Side-chain replacements in a minibinder against a Ktedonobacterales sigma-70 factor

Target, a DNA-directed RNA polymerase sigma-70 factor, possibly a single domain: MLNSADEISPTDHGEMFRCYGPPIFTYLRLHASSREEAEDLTLDVFTAALGNPQLLTWSGPRQLGWLRRVAANKLTDSYRRANRRPAMALDQFAEILFDENDPVLVAQHREDYSQLHQHIQQLSPLQQQLLRLRYGHGLHTAEIAELLNKNEPAVRQMLSRTISLLRTMYNIPSTRNSKGERA

Starting binder, 68 residues: DEEIREKMIKLVEKIKELKKEFRENGESPDELKKEVTELAEDFLKNNPSPQTYSVLKFLLSIALGILP

Modelled complex:
Amino acid sequence: MLNSADEISPTDHGEMFRCYGPPIFTYLRLHASSREEAEDLTLDVFTAALGNPQLLTWSGPRQLGWLRRVAANKLTDSYRRANRRPAMALDQFAEILFDENDPVLVAQHREDYSQLHQHIQQLSPLQQQLLRLRYGHGLHTAEIAELLNKNEPAVRQMLSRTISLLRTMYNIPSTRNSKGERA
Amino acid sequence: DEEIREKMIKLVEKIKELKKEFRENGESPDELKKEVTELAEDFLKNNPSPQTYSVLKFLLSIALGILP
């Protein structure tokens, strides 16, 4: 239902910004590649709010839901604009992919970062977002689920499948697998 | 009131442009703060209201990285 501000629902944009600005900024701060980007995205969200005068007539949960949806869409657009350059530390991600008993393979695959980057770019936009959230920004699956409005088991399953797919692609050694096990 | 909203949207866009220019030119954050504050003060002088002040104060805290 509504917090106490919703029992005295915002009657103008100033009150709405005061009530919802901090949680929207916190949401964007967790997902943006920098504080400056989070600031810009927050300004974009509330610019959109200024352009939607019907927003002030809605209930508090509906107002916040709309603002969160706009924020998520702007994050998606921002990630899409930045996809040619990974936001996460590829060497740290390579360690996660190859965190097995063979640190030599981990070191070798760090030298092939462009190939890893290309494989990541072939994933769906959602899979790429999940990787950036989990391994670039360090969010746990419960936090990602809450941010994306999905249940946590579904997020965990999608991440596990994404990692398995990348391990298959990336575990193809620099020499071709003659058995065709990955063909 | 719709006119004020459109003016605020344009102000936010100008603030974002200044942030980008100052970052790309390597200019000091204090100079950016001065320019953004002057823009906001001029806006408030031309559109005085408690609601305008409240909106601008929050937007400035976001733009200048002061949000708690």
């Amino acid at each position: 239902m509504l917090n106490s501000a919703d029992e005295i629902s915002p009657t103008d944009h100033g009150e709405m910004f005061r009530c919802y600005g901090p949680p929207i900024f916190t949401y964007l701060r967790l997902h943006a590649s920098s504080r400056e980007e989070a600031e810009d995205l927050t300004l974009d969200v509330f610019t959109a709010a200024l352009g939607n005068p019907q927003l002030l007539t809605w209930s508090g949960p509906r107002q916040l839901g709309w603002l969160r949806r706009v924020a998520a869409n702007k994050l998606t657009d921002s990630y899409r604009r930045a996809n040619r350059r990974p936001a996460m530390a590829l060497d740290q991600f390579a360690e996660i992919l190859f965190d097995e008993n063979d640190p030599v393979l981990v070191a070798q695959h760090r030298e092939d970062y462009s190939q890893l980057h290309q494989h990541i770019q072939q994933l769906s936009p959602l899979q790429q977002q999940l990787l950036r959230l989990r391994y670039g920004h360090g969010l746990h699956t419960a936090e990602i689920a809450e941010l994306l409005n999905k249940n946590e088991p579904a997020v965990r399953q999608m991440l596990s499948r994404t990692i398995s797919l990348l391990r298959t692609m990336y575990n193809i050694p620099s020499t071709r697998n003659s058995k065709g096990e990955r063909a | 009131d719709e006119e004020i909203r459109e003016k605020m949207i344009k102000l936010v866009e100008k603030i974002k442009e200044l942030k980008k220019e100052f970052r790309e030119n390597g200019e000091s954050p204090d100079e950016l703060k001065k320019e953004v504050t002057e823009l906001a003060e001029d806006f408030l002088k031309n559109n005085p209201s408690p609601q305008t002040y409240s909106v601008l104060k929050f937007l400035l805290s976001i733009a200048l990285g002061i949000l708690p």

The site was largely helical. It combined nonpolar target residues, including Phe17, Phe25, Leu43 and Leu50, with the acidic Glu36, Glu39, Asp40 and Asp44. The binder faced it with helices 1 and 3 and a terminal loop. All structures and binding effects were computed by a prediction model, not measured. The starting binder served as the reference until a variant outranked it.

Round 1 tested F58M in helix 3, where Phe58 had packed against target Phe17 and Gly21. Introduced into the binder, it lowered predicted affinity and was dropped. Met58 reached only Phe17, and contacts with target His13 and Phe25 faded elsewhere. A flat ring probably covered the surface over the glycine better than a flexible chain.

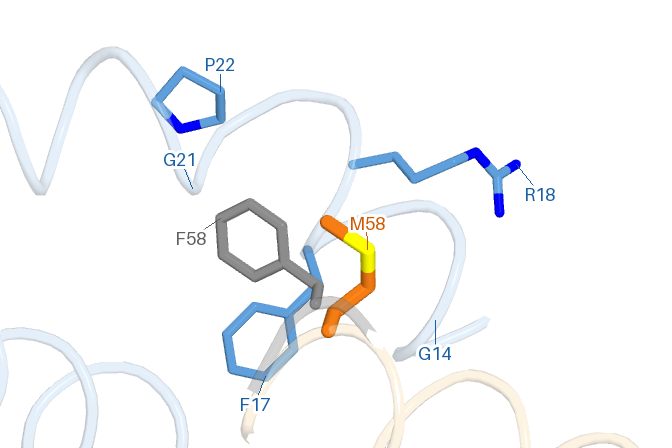
F58M beside target Phe17, Gly21 and Pro22, with the old side chain gray, the new one orange and target residues blue. Dashes in these pictures mark polar contacts in a single prediction; some don't hold up in repeat predictions, and the text doesn't count them.

Round 2 tested K19R in helix 1. Lys19 had formed salt bridges with target Glu39 and Asp40. The substitution enhanced predicted affinity and entered the reference. Arg19 kept both bridges and added a hydrogen bond to the target's Glu36 backbone. Its guanidinium group, able to donate several hydrogen bonds, apparently outweighed some packing lost elsewhere.

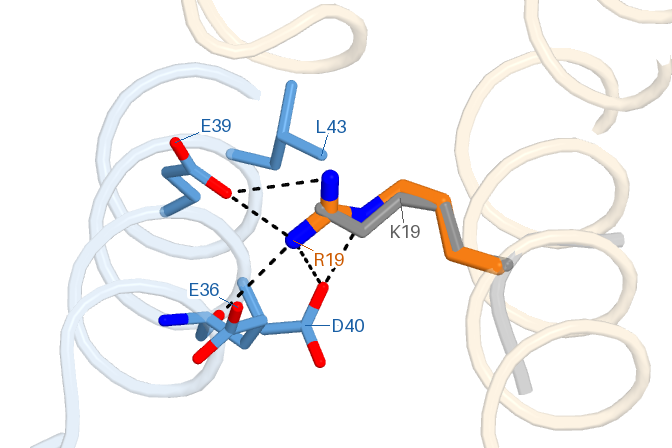
K19R with target Glu36, Glu39, Asp40 and Leu43.

Round 3 combined V12L, K16N and R19K in helix 1. Val12 had grazed target Leu43 and Thr47, Lys16 had lain against Asp40 and Leu43 while pairing with Asp44, and Arg19 had held Glu36, Glu39 and Asp40. The consequence was much weaker predicted binding, and the set was discarded. Leu12 packed on Thr47, Asn16 traded the salt bridge for a hydrogen bond, and Lys19 lacked the backbone bond. A looser hold on the acidic patch was a plausible cause, though no replacement was isolated.

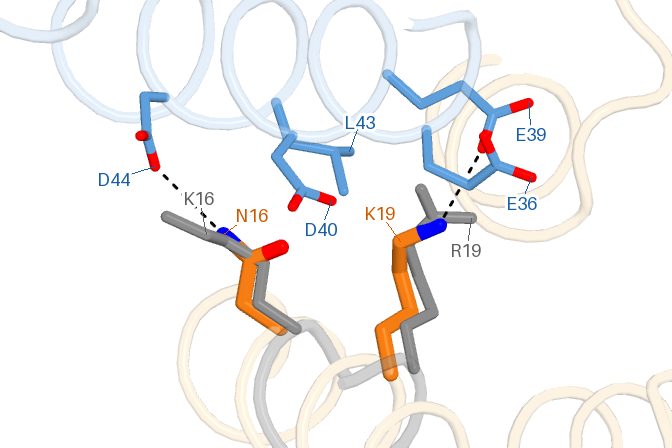
R19K and K16N with target Glu36, Glu39, Asp40, Leu43 and Asp44.

Round 4 combined M8A in helix 1 with Q51M and L59S in helix 3. Met8 had rested on target Leu50 and Leu59 on Leu43, while Gln51 had brushed Asp12. The computed change in binding was a large decrease, so the reference stayed. Ala8 and Ser59 scarcely reached their leucines, Met51 made only glancing contacts, and Arg19 lost its backbone bond. Shrinking two nonpolar side chains probably left the interface underpacked.

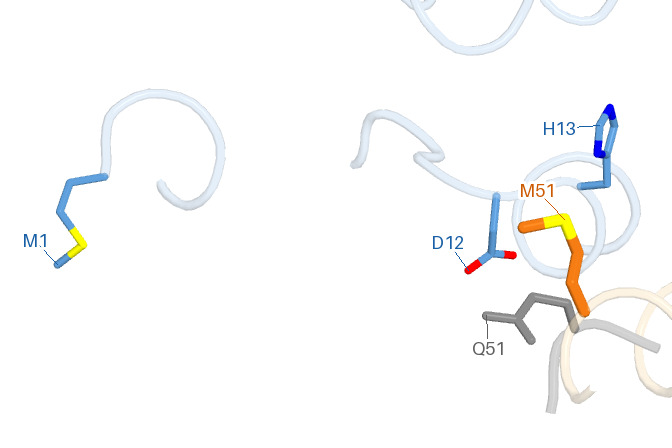
Q51M near target Met1, Asp12 and His13.

Round 5 tested I9L in helix 1, where Ile9 had packed against target Thr47 and Leu50. The prediction marked this as a probably neutral change, and it was not kept. Leu9 covered the same residues, suggesting that either isomer fitted. New contacts from binder Arg5 and Arg23 brought no evident benefit.

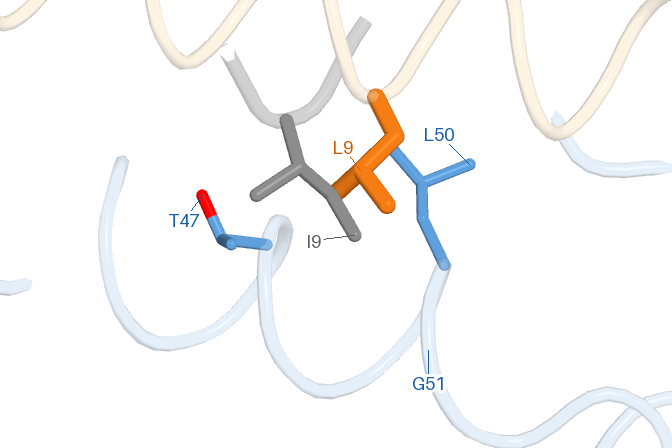
I9L with target Thr47, Leu50 and Gly51.

Round 6 tested V12I, at the valine that had only skimmed target Leu43 and Thr47. Placed in the binder, it improved predicted affinity and joined the reference. Ile12 packed against Leu43, and binder Arg5 regained target His13. The extra carbon likely closed a small gap while retaining valine's branched shape.

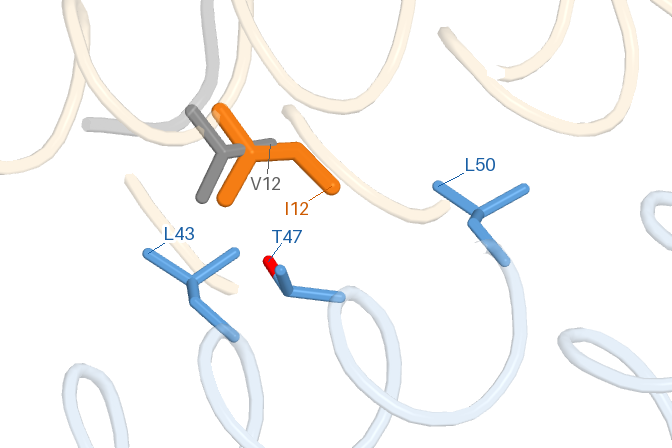
V12I with target Leu43, Thr47 and Leu50.

Round 7 combined I12R with I66Y and L67W in the terminal loop. Ile12 had sat on target Leu43, Ile66 had grazed Arg35, and Leu67 had packed on Phe25 with a backbone hydrogen bond to Arg35. The substitutions sharply reduced predicted affinity and were rejected. Arg12 paired with target Asp44 and Trp67 spread over Gly21, Pro22 and Phe25, but Tyr66 found no steady partner and the backbone bond disappeared. The pose shifted, pulling Arg5 off target His13 and Pro53, and Ile9 off Leu50. The added bulk may have unseated the binder.

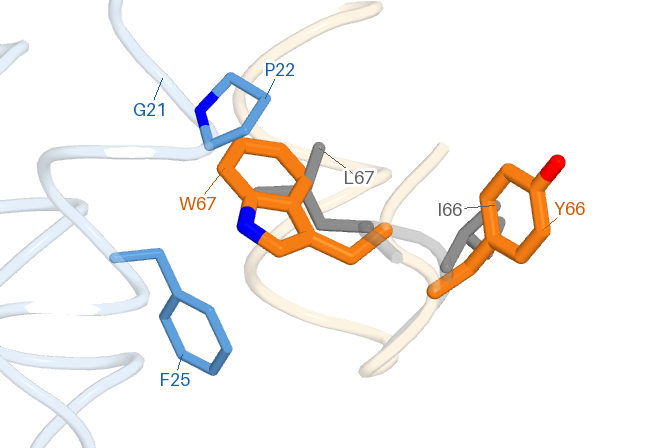
L67W and I66Y with target Gly21, Pro22 and Phe25, the old binder laid onto the new pose.

Round 8 tested S54A in helix 3, where Ser54 had lain against target Gly14. The result was preserved binding in the model, and serine stayed. Ala54 made the same contact, so the hydroxyl seemed dispensable.

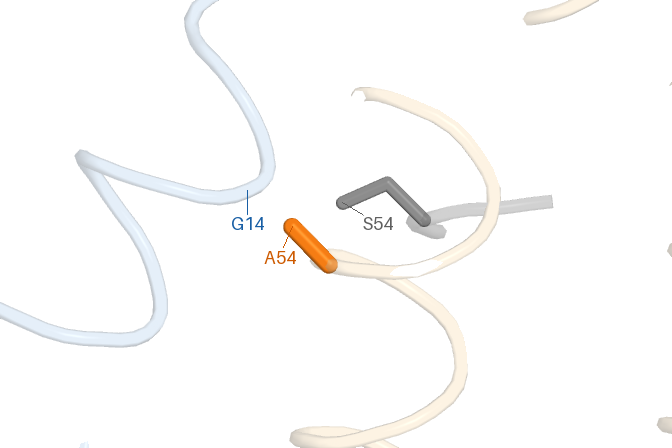
S54A beside target Gly14.

Round 9 tested R19D, at the arginine that had engaged target Glu36, Glu39 and Asp40. Predicted binding showed a large decrease, and arginine was retained. The model could not place this variant reliably, so its contacts were unknown. A carboxylate facing the acidic patch would presumably turn attraction into repulsion.

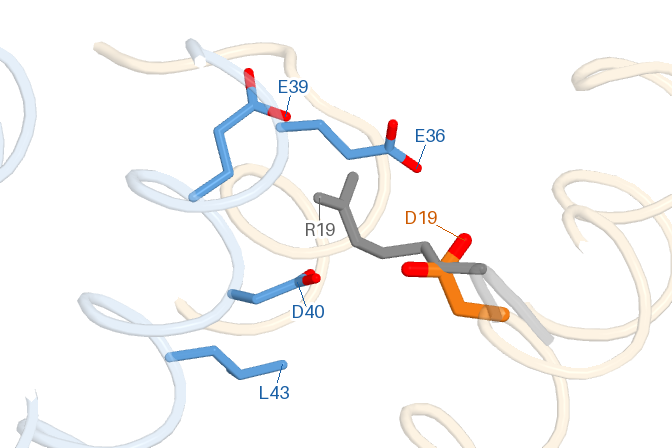
R19D with target Glu36, Glu39, Asp40 and Leu43.

Round 10 combined M8F, V36L and Q51E. Met8 had packed on target Leu50 and Gln51 on Asp12, while Val36 in helix 2 had no steady target contact. The variant was predicted to be a better binder and became the reference. Phe8 stayed on Leu50, and Leu36 remained off the interface. Glu51 formed hydrogen bonds with target His13, including its backbone, despite lying near the like charge of Asp12. Those bonds or the larger nonpolar face of Phe8 could have helped, but their shares were not separable.

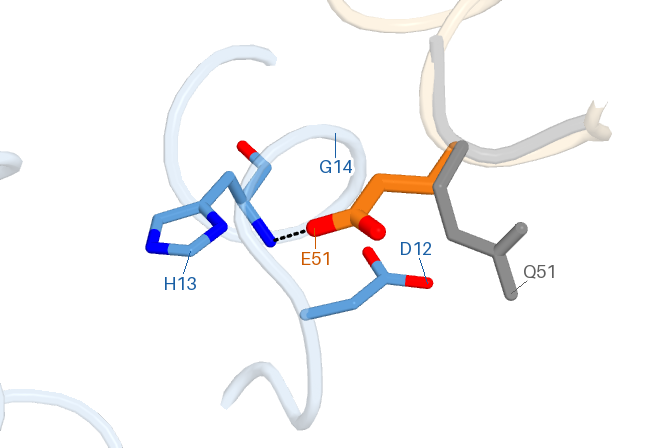
Q51E with target Asp12, His13 and Gly14.

Round 11 tested E3Y in helix 1, where Glu3 had no stable partner on the target. With it, predicted affinity was conserved, and the reference stood. Tyr3 found no partner either, probably being too distant.

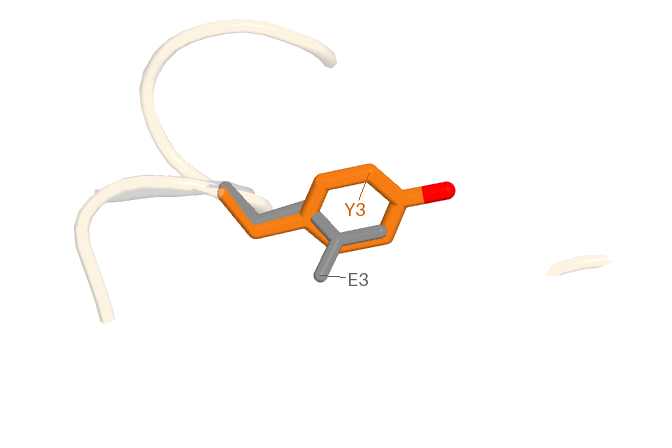
E3Y, with no target residue close enough to draw.

Round 12 combined S54N, S61L and I62V in helix 3. Ser54 had touched target Gly14, Ser61 had no steady contact, and Ile62 had packed among Phe25, Glu39, Thr42 and Leu43. Together the substitutions were neutral for predicted affinity and were not adopted. Asn54 kept Gly14, Leu61 stayed unengaged, and Val62 lost only Phe25. That contact seemed expendable, at least in this combination.

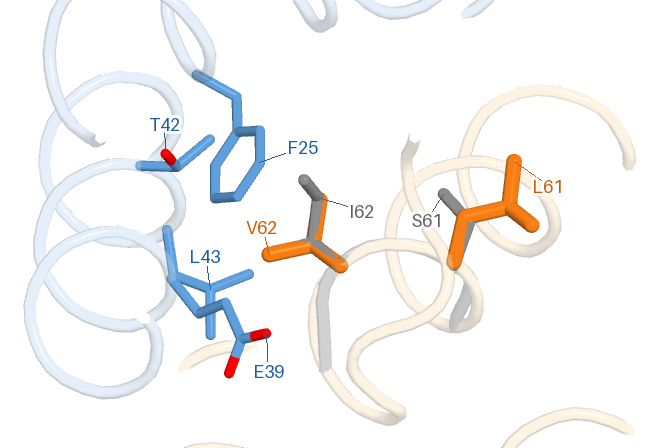
I62V and S61L with target Phe25, Glu39, Thr42 and Leu43.

Round 13 tested S54N alone, again at the serine over target Gly14. The consequence was essentially unchanged predicted binding, and it was set aside. Asn54 held the same contact, suggesting that the position accepted several small to medium side chains.

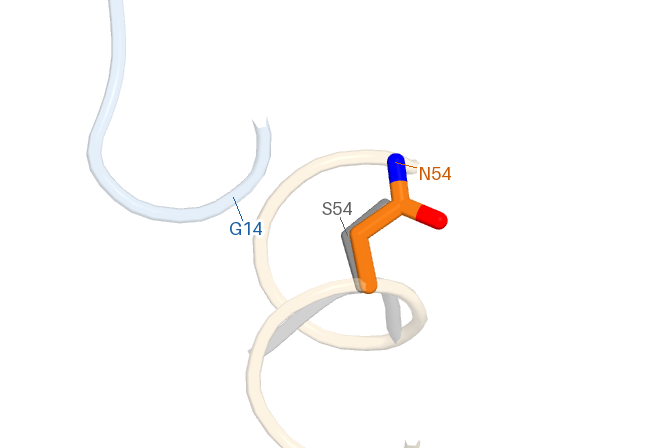
S54N beside target Gly14.

Round 14 tested E27M at a loop glutamate with no lasting target contact. No appreciable change in binding was computed, and Glu27 remained. Met27 also stayed clear of the target, which likely explained the indifference.

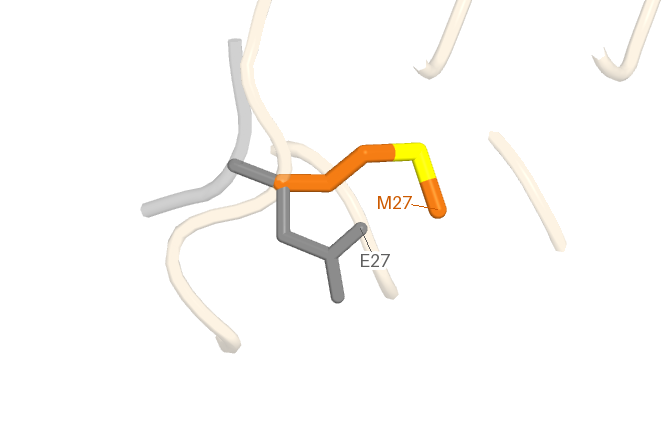
E27M, with no target residue within drawing range.

Round 15 tested K57R in helix 3, where Lys57 had not steadily engaged the target. The model rated it a probably neutral change, and it was not carried forward. Arg57 gained no contact. Unlike at position 19, arginine apparently had nothing to bond with.

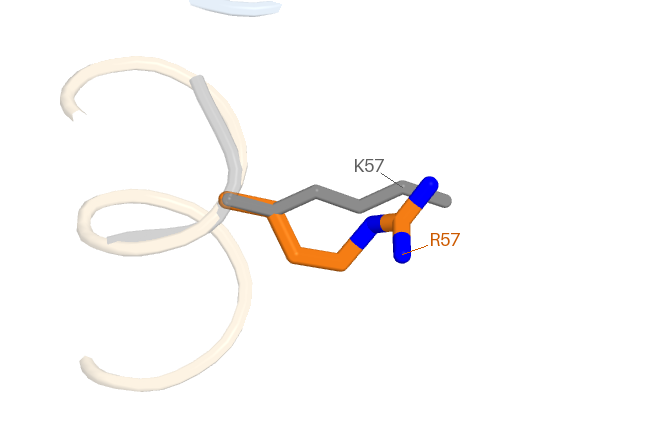
K57R, with no target residue near enough to show.

Round 16 tested E6L in helix 1, where Glu6 had no consistent target contact. Introduced into the binder, it left predicted affinity about the same and was not kept. Leu6 made no steady contact, so its nonpolar surface presumably went unused.

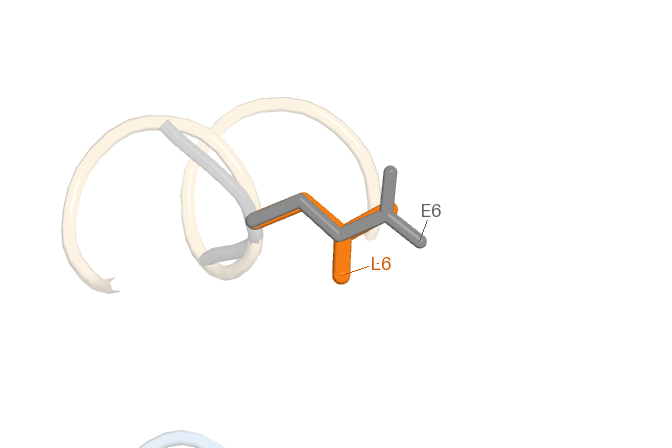
E6L, with no target residue close enough to draw.

The best design was the round 10 reference, carrying M8F, V12I, K19R, V36L and Q51E. It was predicted to bind far better than the start, with a confidently modelled interface.

Final binder: DEEIREKFIKLIEKIKELRKEFRENGESPDELKKELTELAEDFLKNNPSPETYSVLKFLLSIALGILP

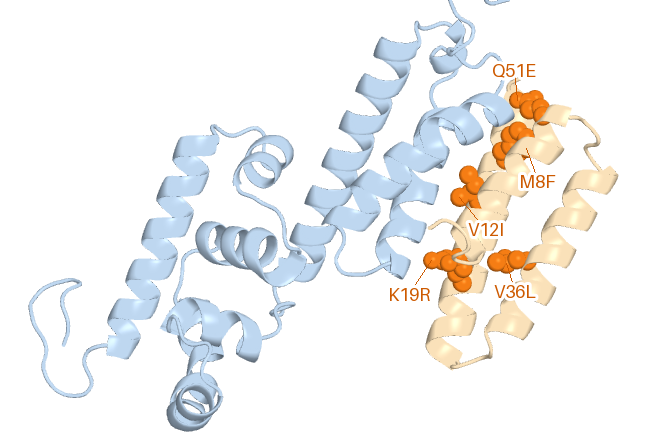
The final complex, with the target pale blue, the binder pale orange and side chains that differ from the start as orange spheres.

Overall, the predictions favored positive charge facing the target's acidic patch: binder Arg19 against Glu39 and Asp40, with Lys16 on Asp44 and Arg23 on Asp40. Beside it they favored close nonpolar packing, with isoleucine at binder position 12 on Leu43, isoleucine or leucine at 9 on Thr47 and Leu50, and phenylalanine at 58 over Phe17 and Gly21. Binder Val55, Leu59 and Ile62 completed that surface, while Arg5 and the loop's backbone bonds to target Arg35 held its ends. Phe8 on target Leu50 and Glu51 on His13 were supported only as part of a group.

The predictions disfavored an acid at binder position 19 and methionine at 58. They also went against combinations that removed the charge at 16, shrank 8 and 59, or added bulk at 12, 66 and 67. Position 54 was tolerant, and the replacements at 3, 6, 27 and 57, which made no steady target contact, offered no predicted gain.